# Mutational analysis of a nanobody against a DUF3037 domain-containing protein

The target is a DUF3037 domain-containing protein from Actinomycetes.

Target sequence: MTRDVYEYAVIRVVPKVERGELINAGVLLYCQPRDYLCARVGLDPVRLRALDPHADVDAVCRALEAYELACGERSGPLAGEPLGGRFRWLTAPRSTIVQTGPVHAGLTTDPDTELARLFDKLVRV

Starting nanobody, numbered sequentially along the chain: QVQLVESGGGLVQPGGSLRLSCAASGFTFSLFIMNWYRQVPGQGLEWVTSIGRYGTTMYADSVKGRFTVSRDNPKSTVSLQMNSLKPEDTGVYYCMALRRSDTPTEHWGQGTQVTVSS

This is the structural model for those sequences.
């Protein structure tokens, strides 16, 4: 199997931007050779409330969900927009409660498997 | 047994309206992102709209402002209100349920025909 270059970023929740405390709540992955863009999100509300007891968990879940929807869902062939541009838009630096971390690169033979691996490693406690 | 059943399709004149419904059974509906796709004659399968588990919606540019997606988790249904219909909206509309988990799951309905014609 050919190894292809991919890029990823963690999707993180920063409940109070000025405090700089965060939790990882998703992974966004782009693999150009495979025409692949996908995100997987998962929030632990106990961890969020530990950082901010007044956090609006539903609003955070909706903001995280927007990353999954913006990837053009699993059937991606209907997106119409170049996936690379969409990835760059999604990973642009922002000062919002839900944002991405830095973009990293790697090699994979299967981006679906890699997304699951990264989610398990970086998001799941 | 997992099942998605679309209904509400039919023949309508340009400028008219239709409301599609998709009834789900056999899985935990509230955990799934719900999607509408359409198969347009002479074209491939086209994404129309999505509604997330928490109500986040997203629409294809071609339908924004004309179509509204909604979901009713207690009734396990997703609906698509289609207004200001154009001949270009003609096609078979499919409901699709998506869950991104350790075992990604994708369920498809059988489709319902929408024809926009004079």
């Amino acid at each position: 199997m050919t190894r292809d270059v991919y890029e990823y970023a963690v999707i993180r929740v920063v409940p109070k931007v000025e405090r700089g405390e965060l939790i990882n709540a998703g992974v966004l992955l782009y693999c150009q050779p495979r025409d692949y863009l996908c995100a997987r999100v998962g929030l632990d509300p106990v961890r969020l409330r530990a950082l901010d007891p007044h956090a609006d968990v539903d609003a955070v879940c909706r903001a995280l969900e927007a990353y999954e929807l913006a990837c053009g869902e699993r059937s991606g062939p209907l997106a119409g927009e170049p996936l690379g541009g969409r990835f760059r838009w999604l990973t642009a630096p922002r000062s919002t409660i839900v944002q991405t971390g830095p973009v990293h690169a790697g090699l994979t033979t299967d981006p679906d498997t890699e997304l699951a691996r990264l989610f398990d490693k970086l998001v799941r406690v | 047994q997992v099942q998605l059943v679309e209904s509400g399709g039919g023949l309508v004149q340009p400028g008219g309206s239709l409301r599609l419904s998709c009834a789900a059974s056999g899985f935990t509906f509230s955990l799934f992102i719900m999607n509408w796709y359409r198969q347009v004659p002479g074209q491939g399968l086209e994404w129309v709209t999505s509604i997330g588990r928490y109500g986040t919606t997203m629409y294809a540019d071609s339908v924004k402002g004309r179509f509204t997606v909604s979901r009713d988790n207690p009734k396990s249904t997703v609906s698509l209100q289609m207004n200001s219909l154009k001949p270009e909206d003609t096609g078979v509309y499919y409901c699709m349920a998506l869950r991104r988990s350790d075992t990604p799951t994708e369920h498809w309905g059988q489709g319902t025909q929408v024809t926009v014609s004079s």

All structures and changes in binding described here are computational predictions, unconfirmed by measurement.

## E106K

E106K, when placed in the starting design, shifts predicted binding strongly in a favorable direction. The CDR3 glutamate forms a salt bridge with target R74, whereas the lysine only grazes target E73. Contacts alone do not explain the gain, although a positive charge may better suit the nearby acidic side chain. This mutant becomes the incumbent, the best design so far.

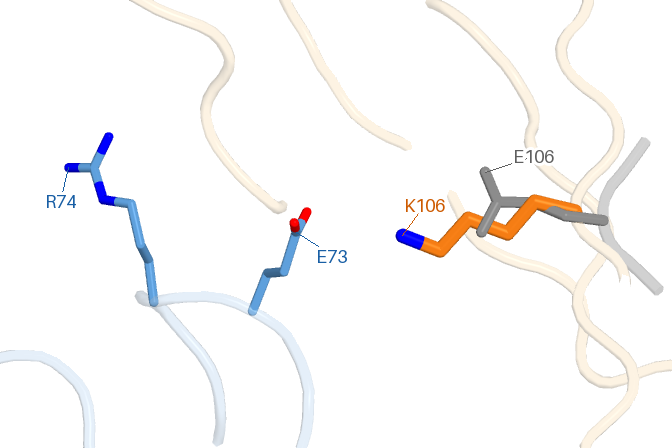
E106K beside target E73 and R74, with the old side chain in gray, the new one in orange and target residues in blue. These views use one predicted model apiece and draw its polar contacts as dashes; the text goes by what most predictions agree on, which may be fewer bonds.

## Y54D

The Y54D mutant is set against the incumbent, and its predicted binding is far inferior. In CDR2, Y54 lies against C61, R62 and E65 of a target helix and hydrogen-bonds to E65 through its backbone. With aspartate, the nanobody cannot be placed reliably. Losing the ring while bringing a negative charge near E65 is a plausible cause, and the tyrosine stays.

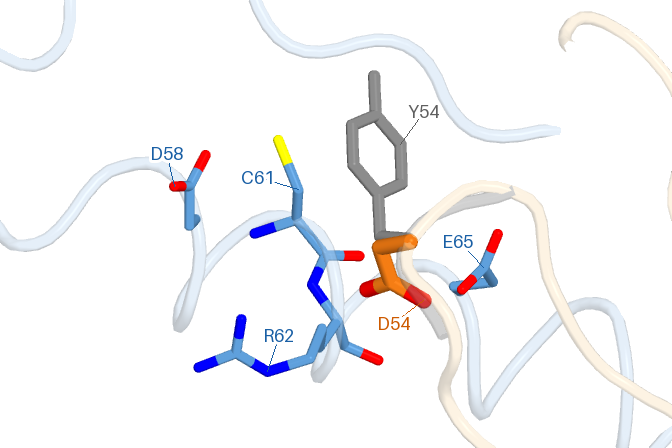
Y54D laid onto the earlier design's pose, with target D58, C61, R62 and E65.

## Y54V

Per the model, Y54V probably does not alter affinity appreciably. Valine preserves the packing on target C61, R62 and E65 and the backbone hydrogen bond. Elsewhere, binder W47 comes to rest on target R74, and binder R53 loses its salt bridge to E65. An aromatic ring thus appears dispensable here, which suggests that aspartate's difficulty lies in its charge or polarity. The incumbent is unchanged.

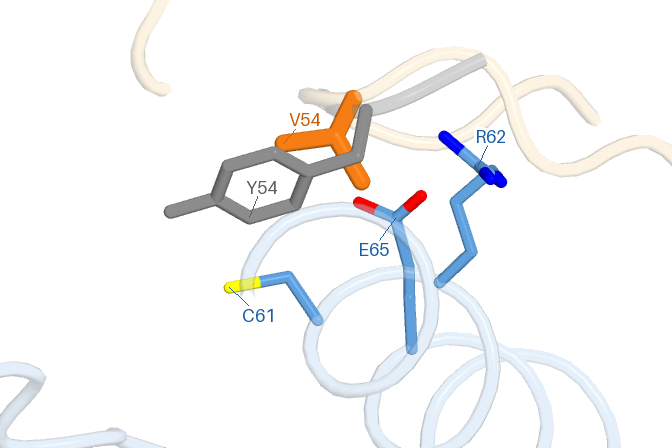
Y54V with target C61, R62 and E65.

## G52H + R100K + S101T

Grafting G52H + R100K + S101T onto the incumbent greatly loosens its predicted grip. Beforehand, G52 in CDR2 skims target E65 and L69, while in CDR3, R100 packs against target C38 and E68 and S101 brushes R40. The mutant has no dependable pose and is set aside. Histidine could crowd the helix where glycine fits, but the three effects cannot be separated.

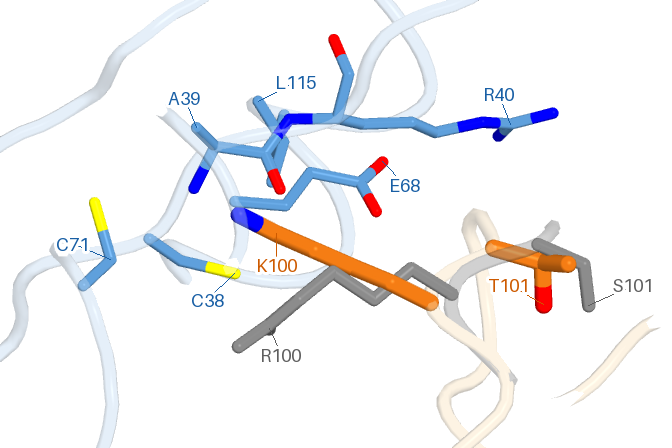
R100K and S101T laid onto the earlier design's pose, with target C38, A39, R40, E68, C71 and L115.

## G52L

If G52L is made, the nanobody is expected to bind far worse. The glycine's light contact with target E65 and L69 gives way to a complex with no well-defined arrangement. Both leucine and histidine add bulk, so the simplest inference is that this position has little room, or that the loop needs glycine's backbone freedom. G52 is retained.

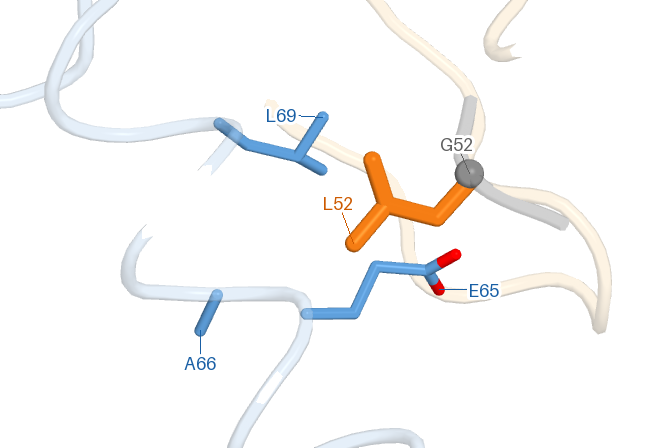
G52L laid onto the earlier design's pose, with target E65, A66 and L69.

## T56D

The complex bearing T56D is likely much looser than that of the incumbent. This CDR2 threonine hydrogen-bonds to the backbone of target R62, engages E65 through both backbone and side chain, and packs on E65, A66 and L69. No credible pose emerges with aspartate, which lacks threonine's hydroxyl donor and methyl group and would probably repel E65. The mutation is discarded.

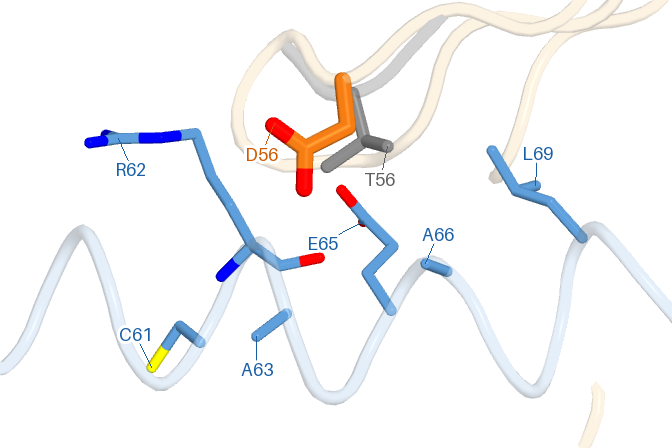
T56D laid onto the earlier design's pose, with target C61, R62, A63, E65, A66 and L69.

## S50G

S50G, when placed in the incumbent, leaves predicted binding about where it was. At this CDR2 position, serine and glycine alike make only glancing contact with target L69, so the hydroxyl seems to contribute little. Binder R100 gains a hydrogen bond to the backbone of target A39, while T56 loses its backbone bond to E65. The mutation is not carried forward.

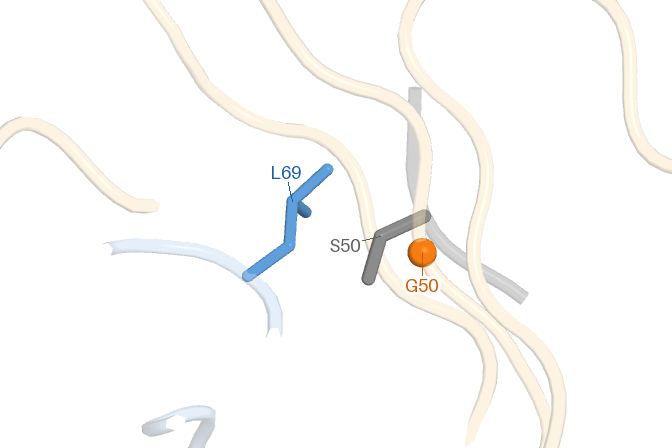
S50G with target L69.

## S101F

The S101F mutant is compared with the incumbent, and its computed binding is superior. Where serine merely brushes target R40, phenylalanine packs against C38, R40 and L115. The ring plausibly covers nonpolar surface on and beside the target's strand that serine cannot reach, outweighing the loss of the salt bridge from binder R53 to E65. The new incumbent carries E106K + S101F.

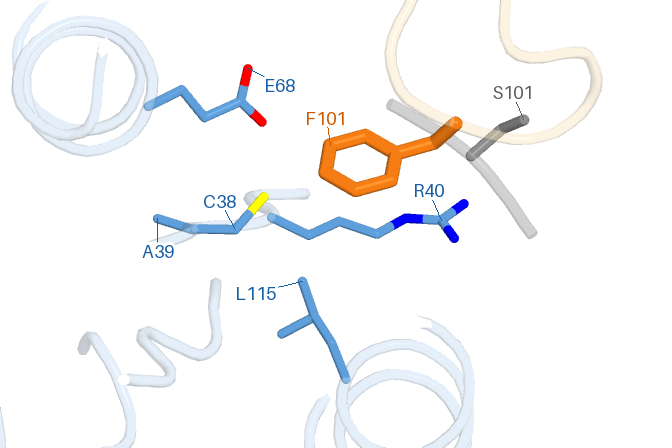
S101F with target C38, A39, R40, E68 and L115.

## R53D

Per the model, R53D probably lowers affinity sharply. The backbone of this CDR2 residue still hydrogen-bonds to target E65, but the arginine's salt bridge with E68 disappears. In this pose, an aspartate facing the helix's glutamates presumably replaces attraction with repulsion. The incumbent stands.

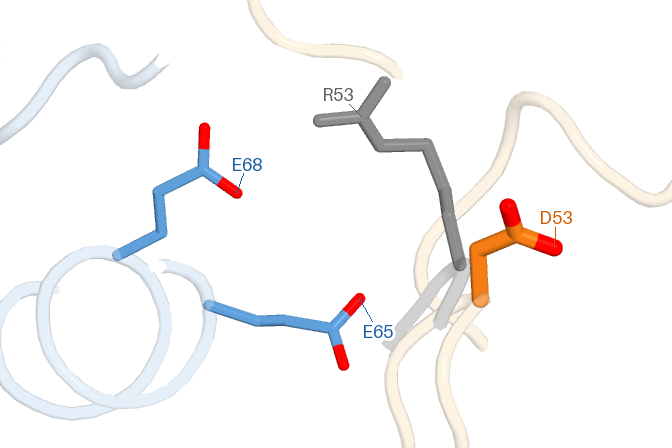
R53D with target E65 and E68.

## Y54W + F101A + D102S

Grafting Y54W + F101A + D102S onto the incumbent substantially weakens its modelled hold. Tryptophan reproduces the tyrosine's helix contacts, but A101 makes no lasting contact in place of the packing on target C38, R40 and L115. In CDR3, S102 gives up the aspartate's salt bridge with R40 and only skirts R40 and A116.

New contacts from binder W47, R53 and M58 to target S75, E65 and A66, respectively, evidently do not compensate. The CDR3 losses are the likelier cause, though no mutation is isolated, and none is kept.

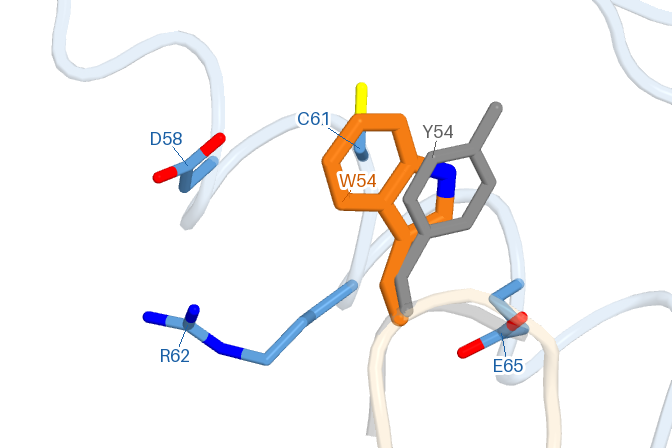
Y54W with target D58, C61, R62 and E65.

## M58L + L98Y + F101P

With M58L + L98Y + F101P, the nanobody is predicted to bind much worse. In CDR2, L58 keeps methionine's contact with target L69 but loses A70. In CDR3, position 98 trades a faint contact with target E73 for one with L69, and P101 packs on C38 and E68, leaving R40 and L115.

Binder R53 regains its bridge to E65, but R100 now approaches the like-charged target R40. Reduced packing, repulsion and proline's backbone constraint could all contribute. The incumbent remains.

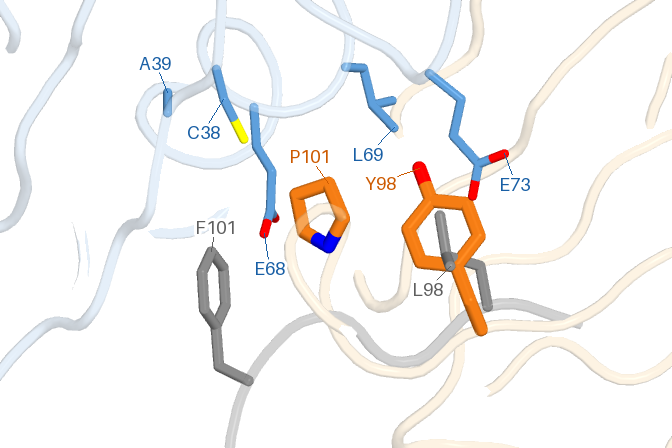
F101P and L98Y, with the old binder laid onto the new pose, beside target C38, A39, E68, L69 and E73.

## R53D + D102S + P104K

The complex bearing R53D + D102S + P104K is likely tighter than that of the incumbent. D53 again keeps the backbone bond to target E65 while forfeiting the bridge to E68, and S102 exchanges the bridge to R40 for a slight contact with C38. In CDR3, K104 forms a salt bridge with target D112, where proline has no persistent partner.

The pose also shifts, drawing the framework against a target loop. Binder Y37 hydrogen-bonds to the backbone of E73, Q43 packs on P77, and the L45 backbone bonds to S75. Meanwhile, F101 leaves target C38 and L115.

Because R53D alone is strongly unfavorable, its effect appears to depend on its companions or on the pose. The new salt bridge and framework contacts may offset the losses, but no single mutation can be credited. All three enter the incumbent.

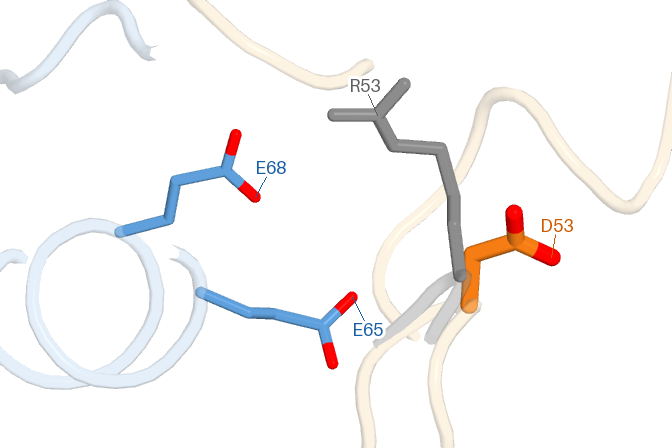
R53D with target E65 and E68.

## G55L

G55L, introduced into the incumbent, leaves computed binding essentially unchanged. Like the glycine, this CDR2 leucine hardly meets target E65, and the backbone bond from binder L45 to target S75 is lost. The added bulk seems to be tolerated without finding useful surface, and it is not adopted.

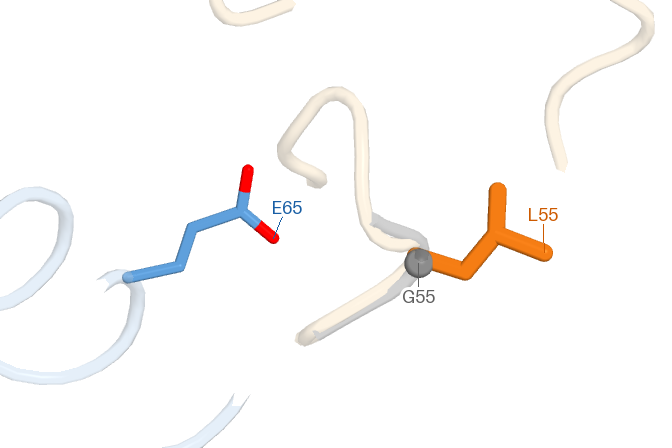
G55L with target E65.

## R100Q

The R100Q mutant is set against the incumbent, and its predicted binding proves markedly inferior. In the shifted pose, R100 forms a salt bridge with target E68, whereas neutral glutamine hydrogen-bonds to that residue's backbone. The framework contacts of Y37, Q43 and L45 with the target loop also vanish, suggesting that the arginine helps hold the whole orientation. R100 is kept.

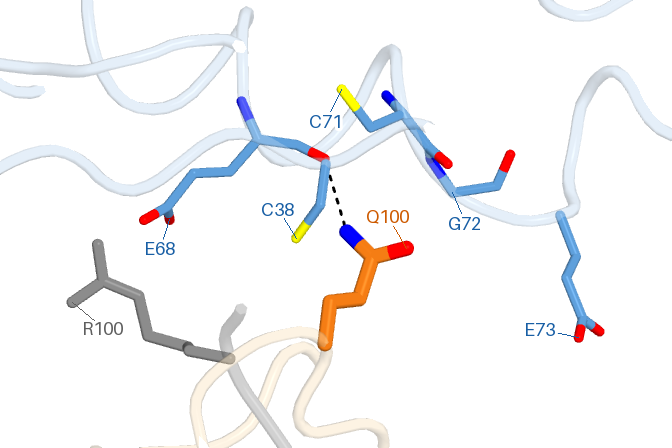
R100Q, with the old binder laid onto the new pose, beside target C38, E68, C71, G72 and E73.

## I33R + T56Q + K104R

Per the model, I33R + T56Q + K104R probably causes a large drop in affinity. In the incumbent, I33 of CDR1 packs on target L69, T56 bonds to R62 and E65, and K104 pairs with D112. The mutant yields no trustworthy pose and is dropped. K104R preserves charge, so placing arginine against a leucine or lengthening the closely fitted threonine seems more suspect, although neither is tested alone.

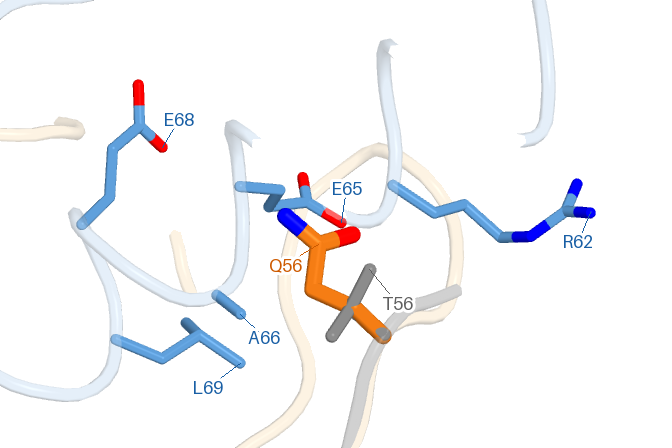
T56Q laid onto the earlier design's pose, with target R62, E65, A66, E68 and L69.

## The resulting design

The best design overall carries R53D + S101F + D102S + P104K + E106K. Its interface is modelled with confidence, and it is predicted to bind far better than the starting nanobody.

Final sequence: QVQLVESGGGLVQPGGSLRLSCAASGFTFSLFIMNWYRQVPGQGLEWVTSIGDYGTTMYADSVKGRFTVSRDNPKSTVSLQMNSLKPEDTGVYYCMALRRFSTKTKHWGQGTQVTVSS

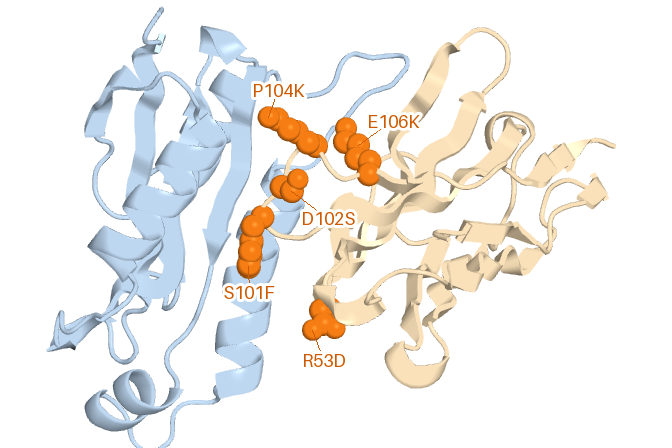
The whole final complex, with the target in pale blue, the binder in pale orange and side chains that differ from the start as orange spheres.

## What the target asks of a binder

Along the target helix from C61 to A70, the predictions favor a close, largely uncharged fit: glycine at binder position 52, threonine at 56, and an uncharged packing residue such as tyrosine or valine at 54. Nonpolar I33 and M58 cover target L69, though neither is varied alone.

In CDR3, they favor positive side chains, with R100, K104 and K106 ultimately pairing with target E68, D112 and E73. Phenylalanine is preferred at 101, where it finally rests on target R40 and E68, while binder T103 packs on Y36 and C38. Framework residues Y37, Q43 and L45 to W47 complete the interface along the target loop from E73 to P77.

The predictions disfavor bulk at binder position 52, aspartate at 54 or 56, and loss of the charge at 100. Aspartate at 53 is accommodated only alongside D102S + P104K, so a charge preference seen in one pose may not hold in another.